Client: The site on the bacterial putative mRNA interferase YoeB combines a strand's exposed backbone, greasy helical side chains and scattered charges. How does a nanobody satisfy them together?

The target sequence: MPALQIAFSKTGWKQFQELMALDRKLFTRAMDLIDVAARDPFGGIGKPEPLKHQLAGCWSRRINERHRLVYRVDGNDLVVLACLYHYGDDH

The starting nanobody: QVQLVETGGGLVQAGGSLRLSCAASGNIFNLFFMGWYRQAPGKQRELVAAIMKNGNRVYADSVQGRFTISRDNAKNAVYLQMNSLTPEDTAVYFCNAIYKPSPDTSRLYFYWGQGTQVTVSS

Folding the sequences together gives this model.
């Protein structure tokens, strides 16, 4: 099965840039997870988990203890929605 | 529909220089990010250098001061000048881009190039 096309929402793109500036090893990890998710959105490394409630249809993978890759499949796109936890997010 | 074409790889002696080029073609409205990654045998792909649409640049610590990334927005191209090369710089170098295909889309799309081999002999 061909890999999905990697895409970013505006928030996903902002956080991707922030992660690159923060820690290049975590950025590399996030890229690995995105690449894996594009080939197999629901399996593989990072403990992929479906999300619930207002994020139903989205999935997460662990970047590290704090940060998670949040994404969804939309047609032929793998859409990265988030990759960096900020204090106060979701509050 | 978007293609990335890398050129400039090859064999070079330690201490030498190479200039990598990457041009993006196809339906591109805005080009937000272009970068270079590399992958040596048995290692993970790592960021080498990147340049944003606003001109901000990022370099890996291992290449800081030796490599320079630049971009030509009119040609949708990015360049990596690699000086003072060592055998540890030997890798496949991949160009990548994040772009917007039309003004109406809310998404930015990420593409990898096919890679170009750089080999630094001692």
């Amino acid at each position: 099965m061909p890999a999905l096309q990697i895409a970013f929402s505006k928030t996903g793109w902002k956080q991707f840039q922030e992660l690159m500036a923060l820690d290049r090893k975590l950025f590399t990890r996030a890229m690995d997870l995105i690449d894996v998710a594009a080939r197999d959105p629901f399996g593989g490394i990072g403990k992929p988990e479906p999300l619930k409630h207002q994020l139903a249809g989205c999935w997460s993978r662990r970047i590290n203890e704090r940060h998670r890759l949040v994404y969804r499949v939309d047609g032929n796109d793998l859409v990265v929605l988030a990759c960096l936890y900020h204090y106060g997010d979701d509050h | 529909q978007v293609q990335l074409v890398e050129t400039g790889g090859g064999l070079v002696q330690a201490g030498g220089s190479l200039r990598l080029s990457c041009a993006a073609s196809g339906n591109i409205f805005n080009l937000f990010f272009m970068g270079w990654y590399r992958q040596a045998p048995g290692k993970q792909r790592e960021l080498v250098a990147a340049i944003m649409k606003n001109g901000n640049r990022v370099y890996a610590d291992s290449v800081q001061g030796r490599f320079t990334i630049s971009r030509d927005n009119a040609k949708n191209a990015v360049y990596l000048q690699m000086n003072s090369l060592t055998p540890e710089d030997t890798a496949v170098y991949f160009c990548n881009a994040i772009y917007k295909p039309s003004p109406d889309t809310s998404r930015l799309y990420f593409y990898w190039g096919q890679g170009t081999q750089v080999t630094v002999s001692s």

Consultant: We can judge each candidate against the template, the best design so far. Structures and binding effects here are all computed, with no experimental measurement behind them. Numbering is sequential along each chain, not an antibody scheme, and mutations are always in the binder.

Client: Take leucine 108 to serine with phenylalanine 110 to methionine, both in CDR3. Leu108 touches target Trp13, and Phe110 touches target Ile6, Phe8 and Met31. Would binding be better or worse?

Consultant: Better, by prediction, so this becomes the template. Both positions keep their backbone hydrogen bonds, to target Phe8 and Ile6 respectively. Ser108 loses Trp13, while Met110 keeps the hydrophobic contacts and adds a backbone hydrogen bond to target Gln5. Methionine's flexibility may help, but neither mutation is isolated.

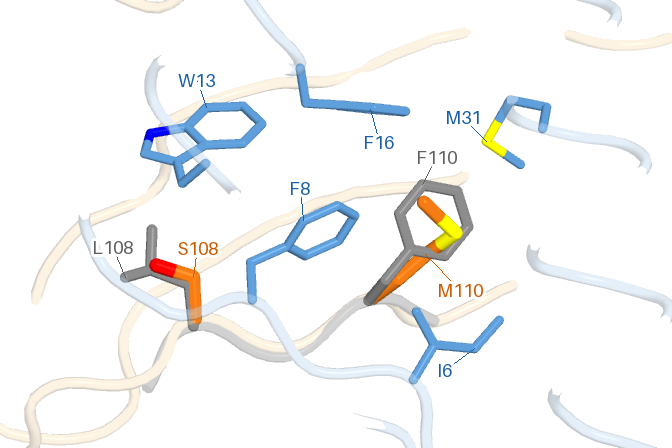
Phenylalanine 110 to methionine and leucine 108 to serine, old side chains gray and new orange, with target Ile6, Phe8, Trp13, Phe16 and Met31 in blue. These views use one predicted model apiece and draw its polar contacts as dashes; the text goes by what most predictions agree on, which may be fewer bonds.

Client: Phe33 in CDR1 meets target Trp13, Met20 and Phe27, while Ser108 offers only its backbone bond. Does phenylalanine 33 to leucine with serine 108 to isoleucine weaken the interaction?

Consultant: No, the modelled interaction is essentially unaffected, and the template stays. Ile108 reaches target Trp13, but Leu33 gives up Met20 and Phe27. Gain and loss may cancel.

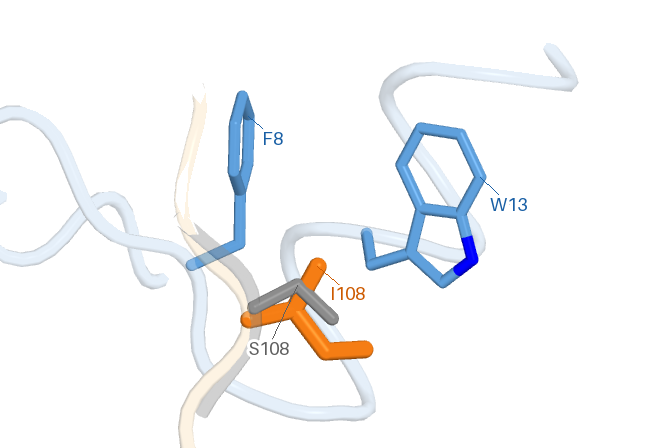
Serine 108 to isoleucine, with target Phe8 and Trp13.

Client: Ser106 grazes target Phe8, Ser9 and Lys10, and Met110 lies against Ile6, Phe8 and Met31. Tell me whether serine 106 to asparagine with methionine 110 to isoleucine leaves binding better or worse.

Consultant: Far worse, the prediction says. Asn106 remains peripheral, while Ile110 keeps only target Ile6. A shorter, branched side chain probably cannot reach as far, though Asn106 may share the blame.

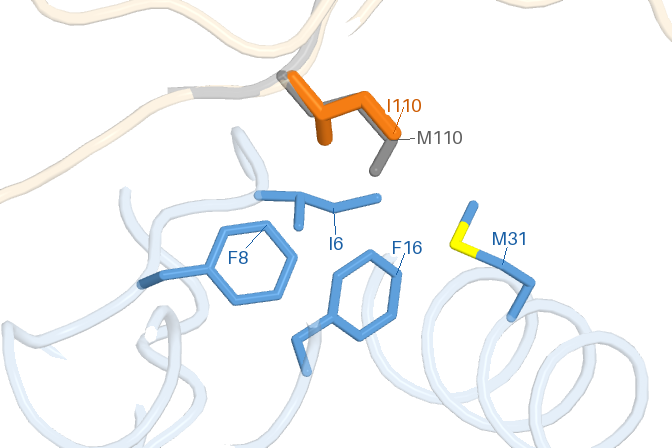
Methionine 110 to isoleucine, with target Ile6, Phe8, Phe16 and Met31.

Client: Ser108 bonds to target Phe8's backbone, and Tyr111 only brushes target Gln5. Would you expect serine 108 to isoleucine with tyrosine 111 to serine to destabilise the complex?

Consultant: No, the complex is likely stabilised, and both mutations enter the template. Ile108 nestles against target Phe8 and Trp13, while Ser111 makes no lasting contact. Covering those rings plausibly helps, although the pair's effects aren't separated.

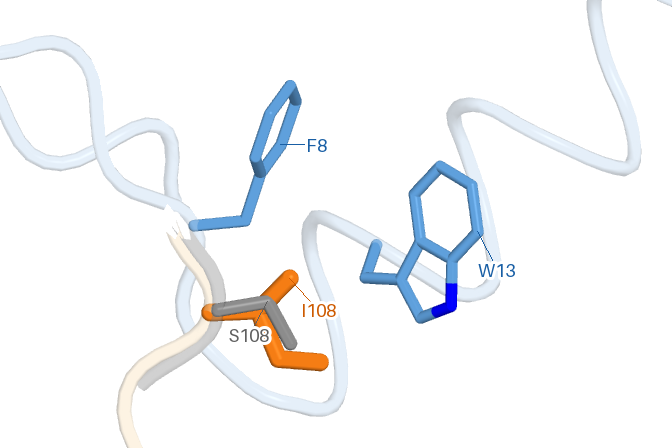
Serine 108 to isoleucine, beside target Phe8 and Trp13.

Client: Ile108 now touches those rings. Tyr109 lies across target Gln5, Ala7 and Asp77, hydrogen bonding to the aspartate. Is binding better or worse after isoleucine 108 to valine with tyrosine 109 to leucine?

Consultant: Much worse, as modelled. Val108 preserves its contacts, but Leu109 retains only target Ala7, and binder Arg107 loses its salt bridge to target Asp74. I suspect the missing tyrosine, since leucine has no hydroxyl to offer.

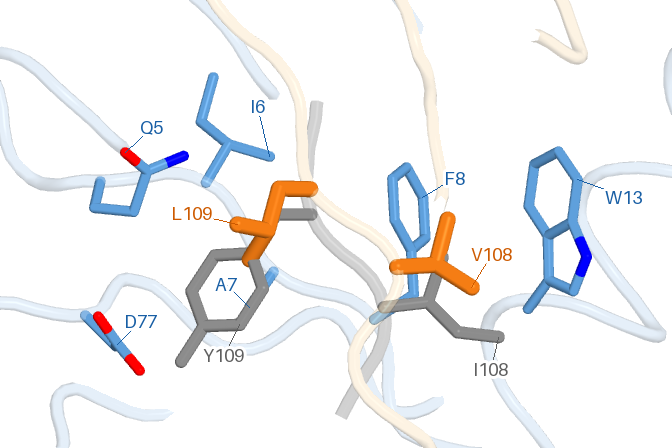
Isoleucine 108 to valine and tyrosine 109 to leucine, with target Gln5, Ile6, Ala7, Phe8, Trp13 and Asp77.

Client: Ile98 in CDR3 rests on target Trp13 and Phe16. Does isoleucine 98 to phenylalanine weaken the interaction?

Consultant: No, the predicted interaction tightens, giving a new template. Phe98 touches target Phe8 as well, while binder Ile108 and Met110 let go of that ring. Binder Trp112 also gains target Asp35. An aromatic side chain probably fills this aromatic cluster more completely.

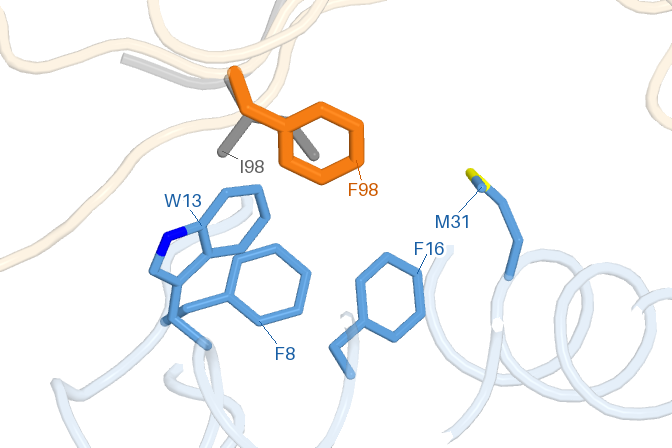
Isoleucine 98 to phenylalanine, with target Phe8, Trp13, Phe16 and Met31.

Client: Arg107 forms salt bridges with target Asp74 and Asp77, touches Ala7 and Val79, and sits near the like-charged Arg72. Does arginine 107 to tryptophan leave binding better or worse?

Consultant: Neither; computed binding looks about equal, so arginine stays. Trp107 lies along target Ala7, Phe8, Ser9 and Val79. Broader packing and relief from charge repulsion may offset the lost salt bridges.

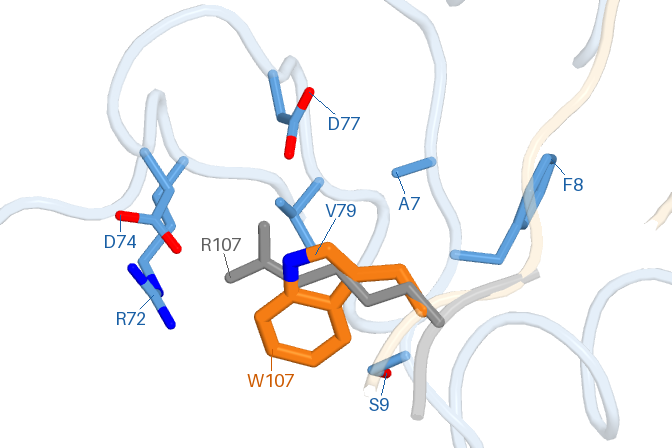
Arginine 107 to tryptophan, with target Ala7, Phe8, Ser9, Arg72, Asp74, Asp77 and Val79.

Client: Ile108 has its backbone bond to target Phe8 and its side chain on Trp13. Would you expect isoleucine 108 to arginine to destabilise the complex?

Consultant: Yes, it is likely destabilised. Arg108 keeps both interactions, and binder Arg107 loses some packing against target Asp74. The contacts explain little, but a charge may be costly on this hydrophobic patch.

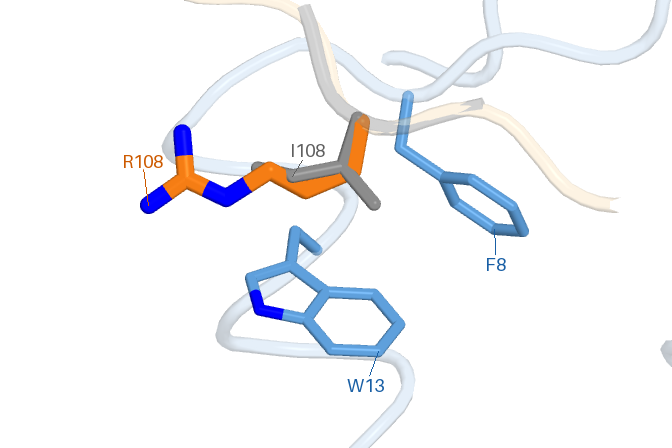
Isoleucine 108 to arginine, with target Phe8 and Trp13.

Client: Tyr109 covers target Gln5 and Ala7 and hydrogen bonds to Asp77. Would binding be better or worse after tyrosine 109 to lysine?

Consultant: Far worse, according to the model, even though Lys109 forms a salt bridge with target Asp77, hydrogen bonds to Gln5 and touches Ala7. Those polar bonds apparently cannot replace a flat ring lying across the strands.

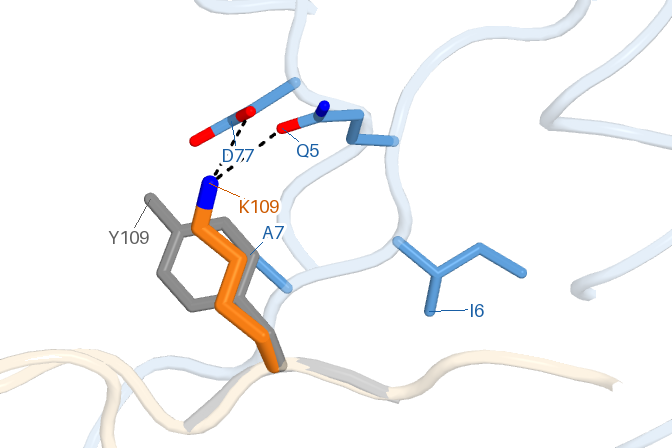
Tyrosine 109 to lysine, with target Gln5, Ile6, Ala7 and Asp77.

Client: Phe98 sits among target Phe8, Trp13 and Phe16, and Tyr109 spans Gln5, Ala7 and Asp77. Does phenylalanine 98 to tryptophan with tyrosine 109 to valine weaken the interaction?

Consultant: Yes, the prediction weakens sharply. No reliable binding arrangement emerges, so I can't describe new contacts. Tryptophan may crowd the cluster, but losing the tyrosine could be enough.

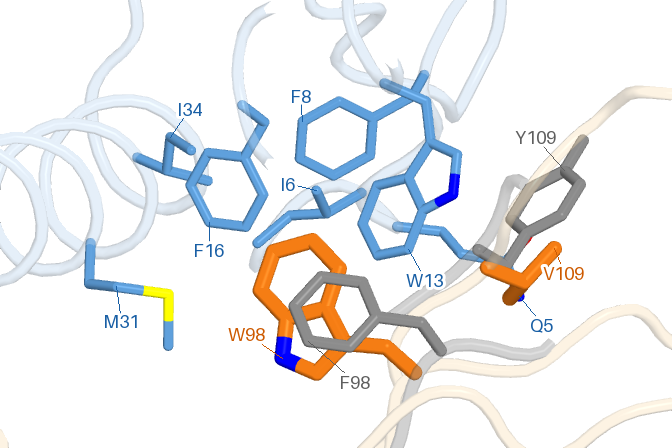
Phenylalanine 98 to tryptophan and tyrosine 109 to valine, with target Gln5, Ile6, Phe8, Trp13, Phe16, Met31 and Ile34.

Client: Arg107 pairs with target Asp74 and Asp77, and Ile108 leans on Trp13. Tell me whether arginine 107 to isoleucine with isoleucine 108 to arginine leaves binding better or worse.

Consultant: Worse, in the calculation. Ile107 loses the salt bridges and only skims the target, while Arg108 still meets Trp13. Since Arg108 is unfavourable alone, the cost of Ile107 is unclear.

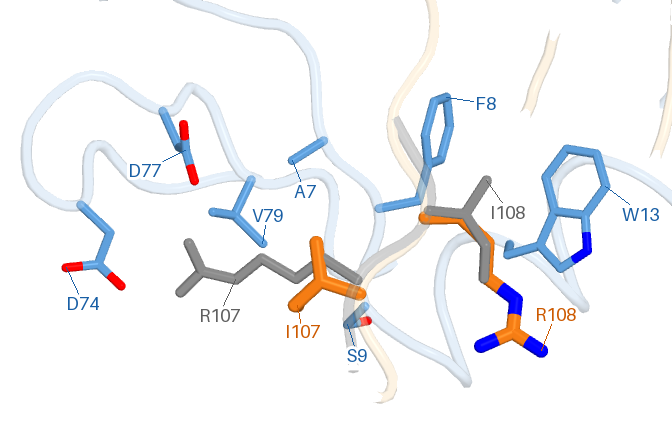
Arginine 107 to isoleucine and isoleucine 108 to arginine, with target Ala7, Phe8, Ser9, Trp13, Asp74, Asp77 and Val79.

Client: Phe98 contacts target Phe8, Trp13 and Phe16, while Met110 touches Ile6 and bonds to its backbone. Would you expect phenylalanine 98 to leucine with methionine 110 to leucine to destabilise the complex?

Consultant: Yes, that is the predicted result. Leu110 keeps target Ile6 and gains Phe8, but Leu98 misses Phe16, and binder Trp112 loses packing against target Asp35. The cluster may be underfilled, though either mutation could be responsible.

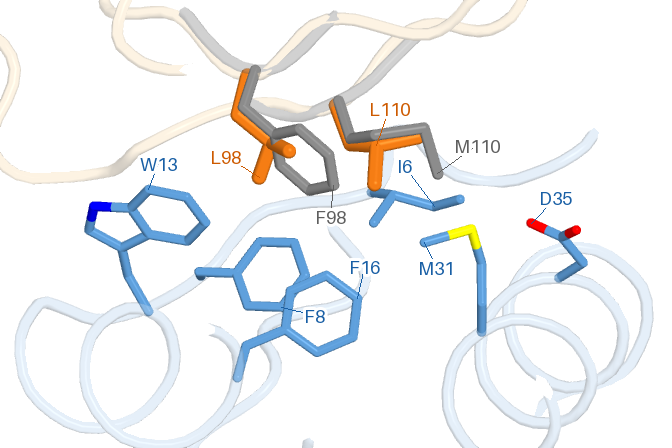
Methionine 110 to leucine and phenylalanine 98 to leucine, with target Ile6, Phe8, Trp13, Phe16, Met31 and Asp35.

Client: With Ile108 against target Trp13 and bonded to Phe8's backbone, is binding better or worse after isoleucine 108 to serine alone?

Consultant: Worse, the model suggests. Ser108 keeps both interactions but presumably buries less of the ring, and binder Arg107 loses target Ala7. This isolates a preference for isoleucine, and hints that the earlier gain with Ser108 owes more to Met110.

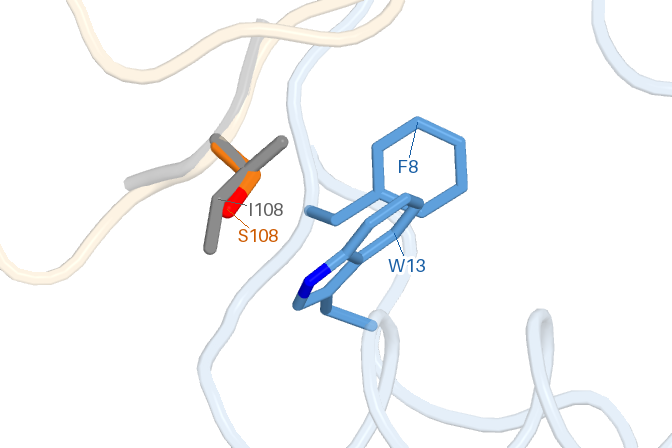
Isoleucine 108 to serine, with target Phe8 and Trp13.

Client: Phe98 touches target Phe8, Trp13 and Phe16, sharing Trp13 with Ile108. Does phenylalanine 98 to isoleucine with isoleucine 108 to serine weaken the interaction?

Consultant: Yes, the computed interaction weakens. Ile98 reaches the same rings, but Ser108 loses target Trp13. Binder Met110 picks up target Gln5, Phe8 and Phe16, apparently without compensating. That fits the separate comparisons favouring Phe98 and Ile108.

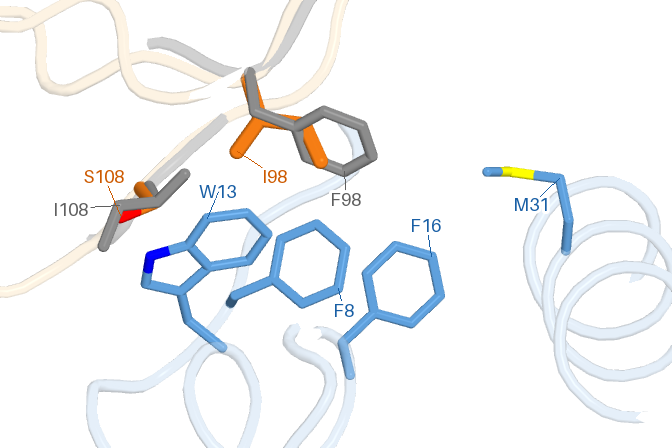
Phenylalanine 98 to isoleucine and isoleucine 108 to serine, with target Phe8, Trp13, Phe16 and Met31.

Client: Tyr109 lies over target Gln5, Ala7 and Asp77. Does tyrosine 109 to proline leave binding better or worse?

Consultant: Predicted binding is far worse. Pro109 makes only glancing contact with target Ile6 and Ala7. In the binder's framework, Arg45 loses its salt bridge to target Asp32, and Trp112 loses target Asp35. Besides removing the aromatic ring and hydroxyl, proline may distort the paired strand.

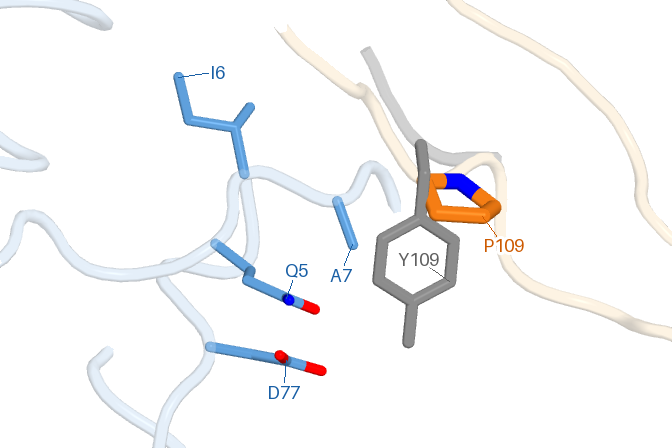
Tyrosine 109 to proline, with target Gln5, Ile6, Ala7 and Asp77.

Client: Met110 meets target Ile6 through both backbone and side chain. Would you expect methionine 110 to valine to destabilise the complex?

Consultant: Yes, it is likely less stable. Val110 touches target Ile6 and Phe8, but the backbone hydrogen bond disappears, and binder Trp112 loses target Asp35. A short, branched side chain may seat the strand poorly here.

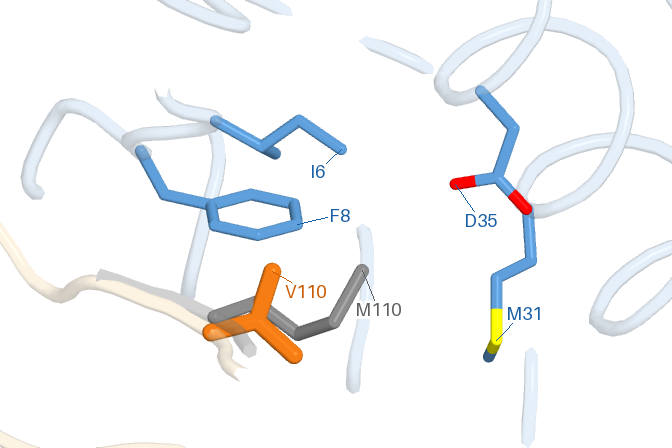
Methionine 110 to valine, with target Ile6, Phe8, Met31 and Asp35.

Client: Phe32 in CDR1 touches target Trp13, and Tyr109 covers Gln5, Ala7 and Asp77. Would binding be better or worse after phenylalanine 32 to isoleucine with tyrosine 109 to arginine?

Consultant: Much worse, by prediction. Ile32 keeps target Trp13, while Arg109 has only a salt bridge to Asp77. As with lysine, charge seems a poor substitute for the ring, though Ile32 may contribute.

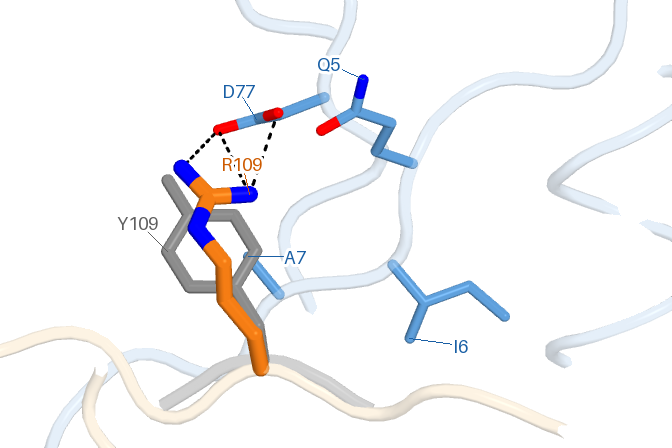
Tyrosine 109 to arginine, with target Gln5, Ile6, Ala7 and Asp77.

Client: Which design comes out best overall?

Consultant: The template carrying isoleucine 98 to phenylalanine, leucine 108 to isoleucine, phenylalanine 110 to methionine and tyrosine 111 to serine. It is predicted to bind far better than the start, with a confidently modelled interface.

Its sequence: QVQLVETGGGLVQAGGSLRLSCAASGNIFNLFFMGWYRQAPGKQRELVAAIMKNGNRVYADSVQGRFTISRDNAKNAVYLQMNSLTPEDTAVYFCNAFYKPSPDTSRIYMSWGQGTQVTVSS

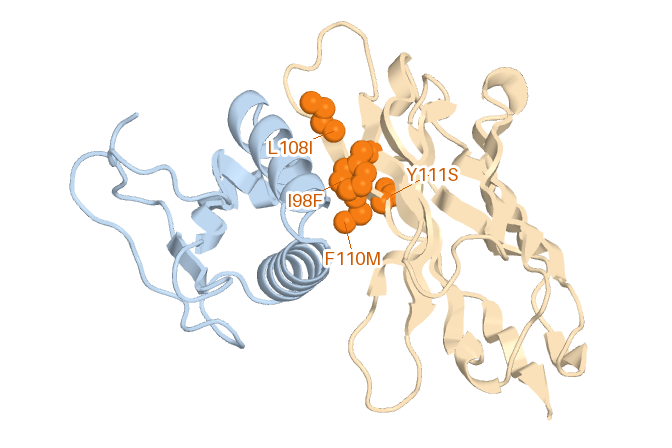
The whole final complex, target pale blue and binder pale orange, with side chains that differ from the start as orange spheres.

Client: So what does this target want from a binder?

Consultant: The predictions favour a CDR3 that pairs with the target's strand, through backbone bonds from binder 108 to target Phe8 and binder 110 to target Ile6. They favour phenylalanine at 98 among the target's aromatic rings, hydrophobic isoleucine at 108 against target Trp13, and flexible methionine at 110. Tyr109 looks especially important, laying its ring across the strands and hydrogen bonding to target Asp77; every candidate lacking it fares far worse.

Position 107 accepts arginine or tryptophan, and 111 can be small. Around this core, binder Phe32, Phe33, Tyr37 and Met52 cover the target's hydrophobic helical surface, while binder Arg45 and Trp112 engage its acidic edge around Asp32 and Asp35.

The predictions argue against serine or arginine at 108, valine and probably isoleucine at 110, and proline or an aliphatic residue at 109. They also disfavour trading that tyrosine for a positive charge, even when a salt bridge forms.